# Side-chain chemistry of a minibinder against a bacterial plasmid stabilization protein

The site on this bacterial plasmid stabilization protein posed a mixed chemical problem. Arginines and lysines surrounded a small nonpolar patch on its strands, so a binder had to cover that patch while accommodating the positive charge around it.

Target sequence: MSYRIEILRSARKQLEKIQESDRNRIIDSIRSLAEKPRPTGSKKLSGRQAWRIRIGSYRVIYEIQDSELIILVVTVGHRREVYR

Starting design, a 76-residue minibinder: DRERMRELHRLFDILVFQEGDPDEDELRAAARRFAELADPKLARIARRAARAGNVRSAFLHEHVRHYDAFEAFFSQ

All structures and effects on binding reported here came from computation, not experiment.

In the starting model, binder F17 lay against target R59, I61, T75, V76 and G77, and binder L60 against target V74. Binder Y67 rested on the target helix bearing S10, K13 and Q14, while the binder's D13, E19, D21, D68 and E71 formed salt bridges. Each mutant was made from the current lead, initially this design, and only improvements were carried forward.

## 1. Q18->G

Q18->G was evaluated for its effect on binding, and the prediction was favorable. This binder loop position exchanged packing against target L45 for a backbone hydrogen bond to target R52, perhaps because glycine permits backbone angles that glutamine disfavors. Binder R6 also gained a hydrogen bond to the backbone of target R84. The mutant became the current lead.

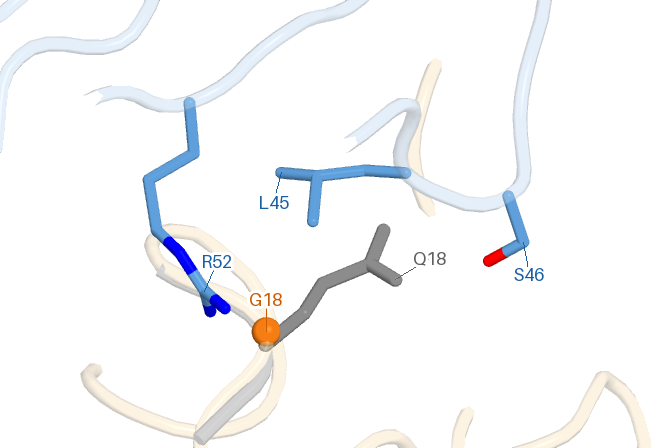
Q18->G is shown with target L45, S46 and R52, the old side chain in gray, the new residue in orange and the target's residues in blue. In every panel, a dashed line is a polar contact in that particular model; a bond that most other predictions lack is treated as absent in the text.

## 2. D68->Y

Judged against the current lead, D68->Y conferred diminished predicted binding. The aspartate, in binder helix 5, had formed a salt bridge with target R9, which neutral tyrosine could not reproduce. The mutant could not be placed reliably, so this explanation remained an inference.

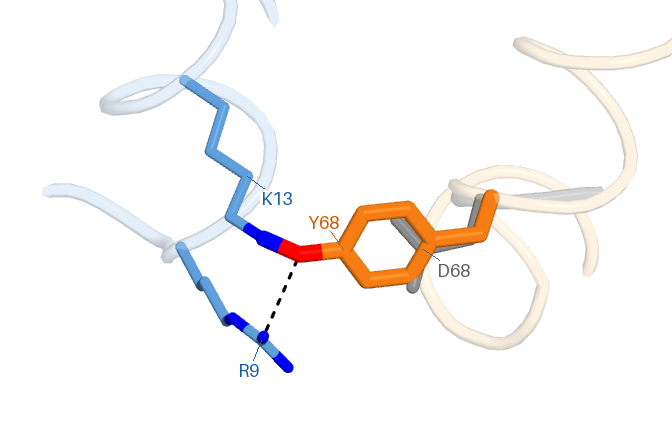
D68->Y is shown with target R9 and K13.

## 3. R6->H and L60->Y

The model indicated that R6->H with L60->Y greatly weakened the interface. Binder R6 had contacted target R84, and L60 had covered target V74. The mutant's position was uncertain. Histidine may have been too short or tyrosine too bulky, but their effects could not be separated.

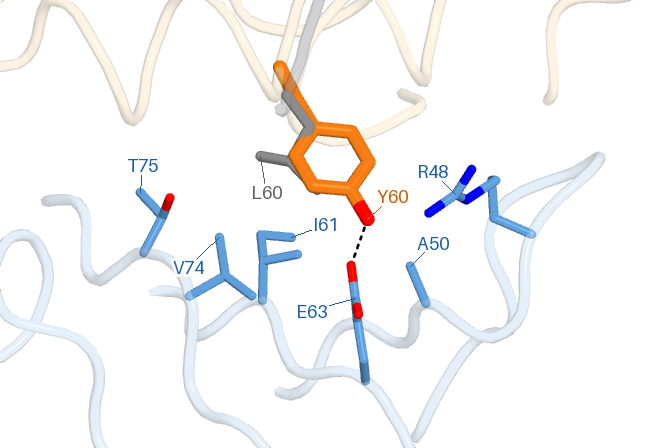
L60->Y is shown with target R48, I61, E63 and V74.

## 4. L60->R

The main finding for L60->R was a much weaker predicted interaction. Leucine in binder helix 4 had given target V74 a nonpolar partner. No dependable complex emerged with arginine, plausibly because its long, charged side chain suited neither that patch nor the basic surroundings.

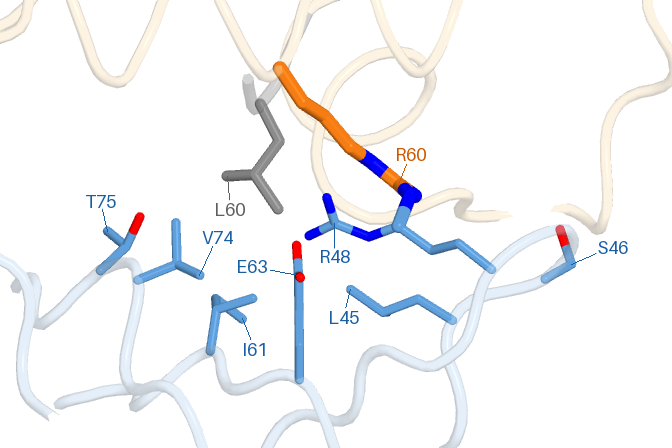
L60->R is shown with target L45, R48, I61 and V74.

## 5. E71->I

For E71->I, the computed verdict was strongly unfavorable. Isoleucine removed the carboxylate that had paired binder helix 5 with target K17, and the binding geometry became uncertain. The lost charge pairing was the likely cause.

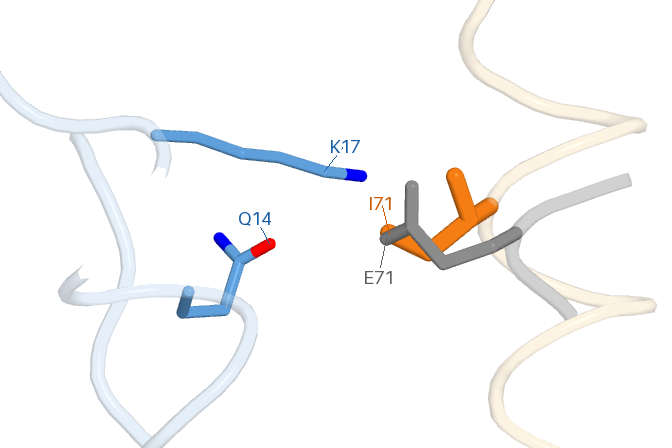
E71->I is shown with target Q14 and K17.

## 6. G18->W and E71->Q

Relative to the current lead, G18->W with E71->Q sharply reduced predicted binding. Glycine had made the backbone hydrogen bond to target R52, and glutamate the salt bridge to target K17. Tryptophan may have crowded the loop, and glutamine lacked the charge, but no reliable structure emerged and neither edit was tested alone.

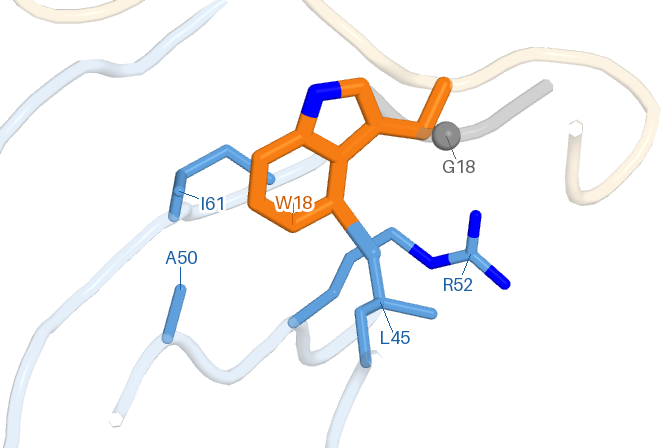
G18->W is shown with target L45, A50, R52 and I61.

## 7. H9->F

According to the model, H9->F weakened the interface. Histidine in binder helix 1 had touched target R80 and Y83, whereas phenylalanine kept only R80. Binder R6 also lost its hold on target R84, suggesting that the nonpolar ring fitted the target's C-terminal stretch less well.

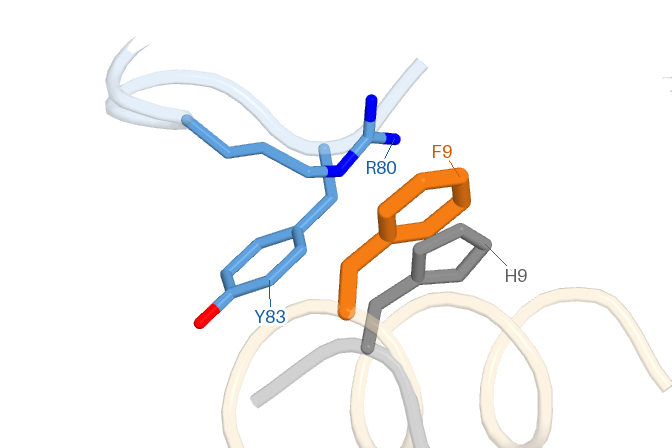
H9->F is shown with target R80 and Y83.

## 8. E71->D

The key point about E71->D was that it strengthened the predicted interaction. Both acids formed a salt bridge with target K17, so the contacts did not explain the gain. The shorter aspartate may have had less flexibility to lose on pairing. This mutant, which retained G18, became the current lead.

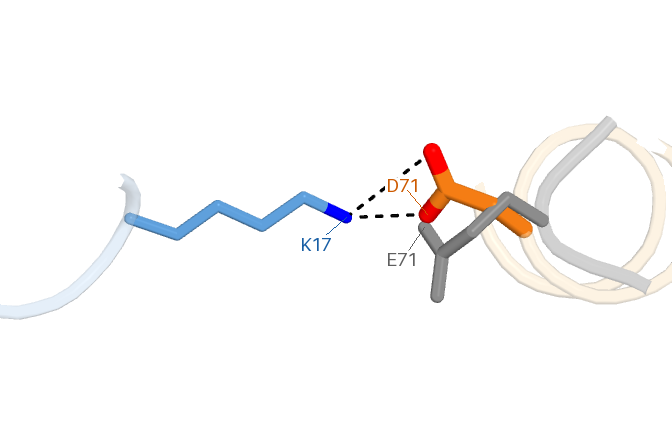
E71->D is shown with target K17.

## 9. N54->H and Y67->W

N54->H and Y67->W were evaluated together, and the prediction was strongly unfavorable. Binder loop position 54 shifted its contact from target G47 to R48. Tryptophan still lay on target S10 and K13 but lost tyrosine's packing and hydrogen bond with Q14. Binder H63 gained a hydrogen bond to target T75, while binder D68 lost its salt bridge to target R9. Either enlarged side chain could have disturbed the fit.

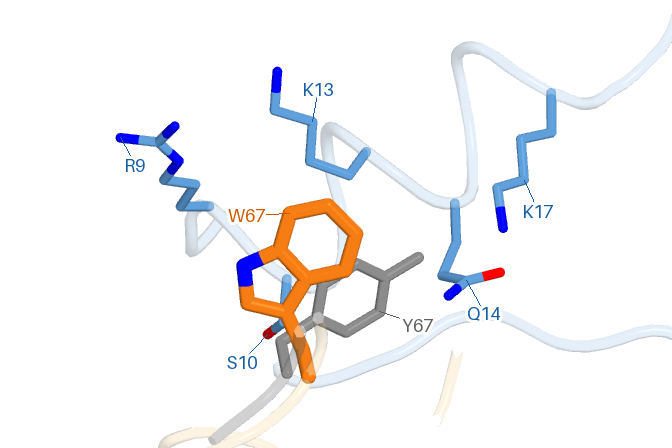
Y67->W is shown with target S10, K13 and Q14.

## 10. F17->W

Compared with the current lead, F17->W conferred much poorer predicted binding. Tryptophan kept phenylalanine's contacts, reached target R79 and hydrogen-bonded to the backbone of target H78. Elsewhere, however, binder D13 came near the like charge of target E81, binder H9 left target Y83, and binder Y67 lost its hydrogen bond to target Q14. The larger ring apparently added local contacts at the expense of the wider fit.

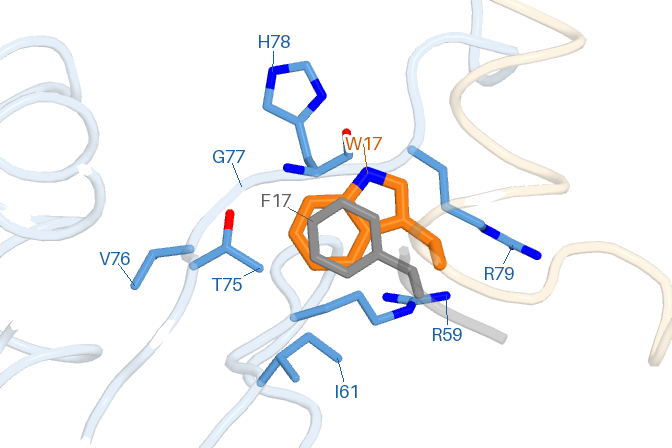
F17->W is shown with target R59, I61, T75, H78 and R79.

## 11. F74->D

In the model, F74->D severely weakened the interface. This phenylalanine in binder helix 5 had no persistent target contact, and the mutant could not be positioned with confidence, so contacts offered no explanation. Aspartate, a poor helix former, may have destabilized the binder at this spot.

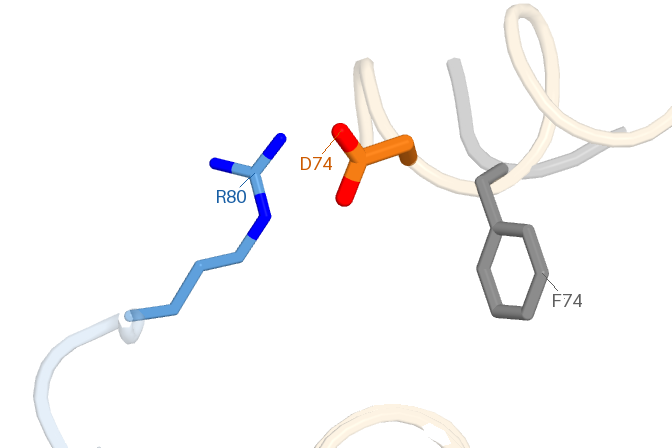
F74->D is shown with target R80.

## 12. V64->E

The result for V64->E was a far weaker computed interaction. Valine in binder helix 4 had only grazed target L8, S10 and V74. Glutamate packed against L8 and hydrogen-bonded to S10, but binder H9 lost target Y83 and binder Y67 lost its hydrogen bond to target Q14. The cost of partly burying a charge beside nonpolar residues probably outweighed the gains.

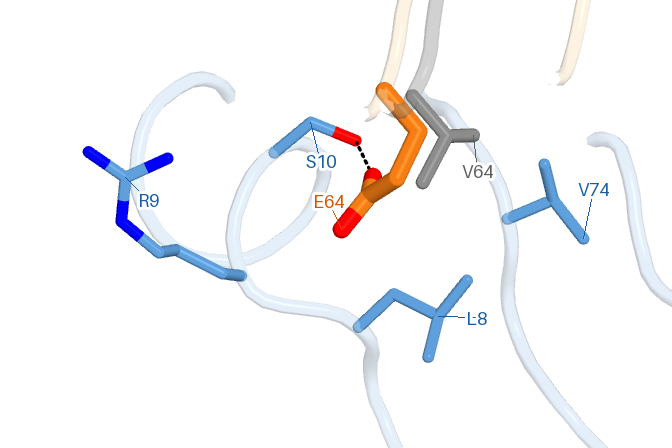
V64->E is shown with target L8, R9, S10 and V74.

## 13. D13->W

The prediction for D13->W was strongly unfavorable. Aspartate in binder helix 1 had formed a salt bridge with target R59, a residue that binder F17 also touched. The mutant gave no trustworthy arrangement, consistent with lost charge pairing, added bulk or both.

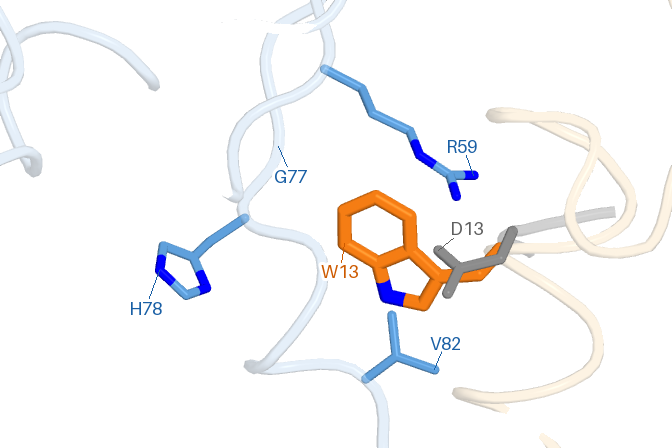
D13->W is shown with target R59, G77, H78 and V82.

## 14. F17->S

Judged against the current lead, F17->S greatly diminished predicted binding. The phenyl ring on binder helix 1 had spanned target R59, I61 and T75 through G77. Small, polar serine presumably left that surface uncovered, although the mutant's placement was unresolved.

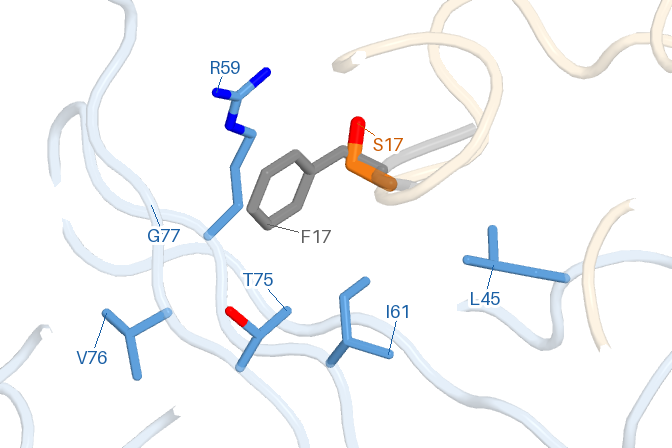
F17->S is shown laid onto the earlier design's pose, with target R59, I61, T75, V76 and G77.

## 15. H9->E and Y67->Q

The model indicated that H9->E with Y67->Q made the interface much weaker. Binder position 9 moved from target Y83 to R80. Glutamine touched target S10 and hydrogen-bonded to its backbone, but gave up tyrosine's contacts with target K13 and Q14. New salt bridges from binder D13 and D68, to target R80 and K13 respectively, did not compensate. Lost aromatic packing was a plausible cause, though neither edit was isolated.

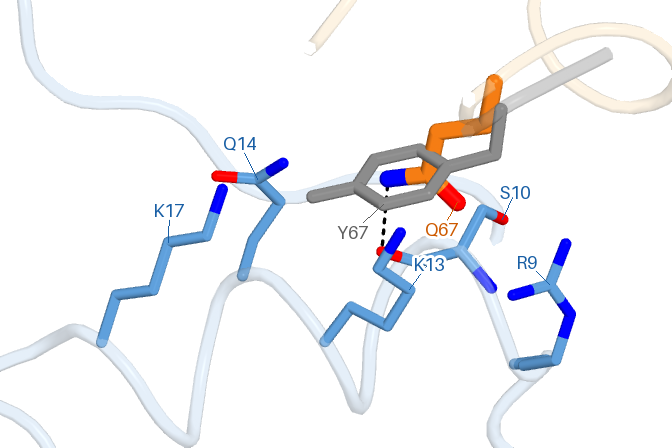
Y67->Q is shown with target S10, K13 and Q14.

## 16. R56->G and F74->Q

The main finding for R56->G with F74->Q was a much stronger predicted interaction. Arginine in binder helix 4 had touched target L45 and hydrogen-bonded to S46, whereas glycine only brushed target R48. Glutamine packed against target Q14, where phenylalanine had lacked a steady partner. Binder L15 and N54 gained backbone-mediated hydrogen bonds with target R48 and G47, respectively, although binder Y67 lost target Q14 and binder D68 lost target R9.

Removing a bulky cation may have let the target loop settle closer, and glutamine may have suited the polar target helix, but neither edit could be credited alone. Both were kept.

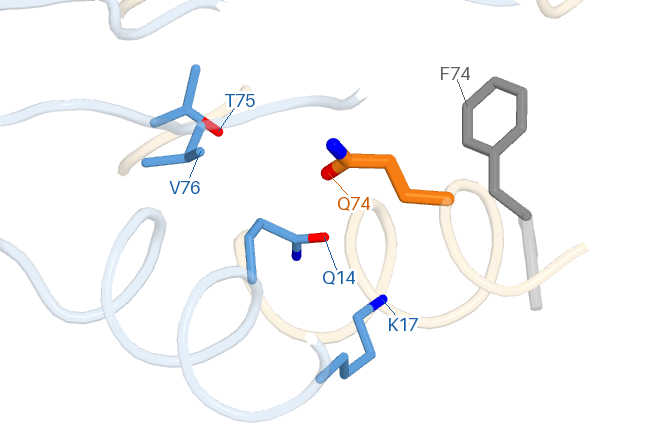
F74->Q is shown with the old binder laid onto the new pose, alongside target Q14, K17, T75 and V76.

## The final design and what the predictions favored

The best design carried Q18->G, R56->G, E71->D and F74->Q. It was predicted to bind far better than the start, and its interface was modelled with confidence.

Final sequence: DRERMRELHRLFDILVFGEGDPDEDELRAAARRFAELADPKLARIARRAARAGNVGSAFLHEHVRHYDAFDAFQSQ

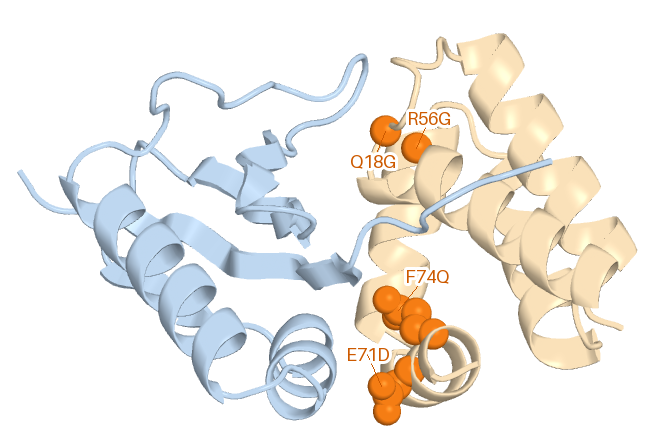
The final complex is shown with the target in pale blue, the binder in pale orange and the side chains that differ from the start as orange spheres.

The predictions favored closely sized nonpolar side chains at the center of the binder's interface: F17 over target I61 and T75 through G77, V64 beside target L8, and leucine at position 60. Histidine was preferred to phenylalanine at binder position 9. Tyrosine at 67 appeared to suit the target helix, though it was replaced only in double mutants.

Around this center, the models favored acids facing the target's basic residues. Binder D13 paired with target R59, D68 with target K13, and D71, preferred to glutamate, with target K13 and K17. The unedited binder residues E19 and D21 supplied further salt bridges. Glycine was favored at binder position 18, as was G56 combined with Q74.

The predictions argued against replacing the paired acids with hydrophobic residues, enlarging or shrinking binder F17, and placing arginine at 60, glutamate at 64 or aspartate at 74. Added contacts alone did not ensure better predicted binding when a side chain's size or charge was mismatched to its surroundings.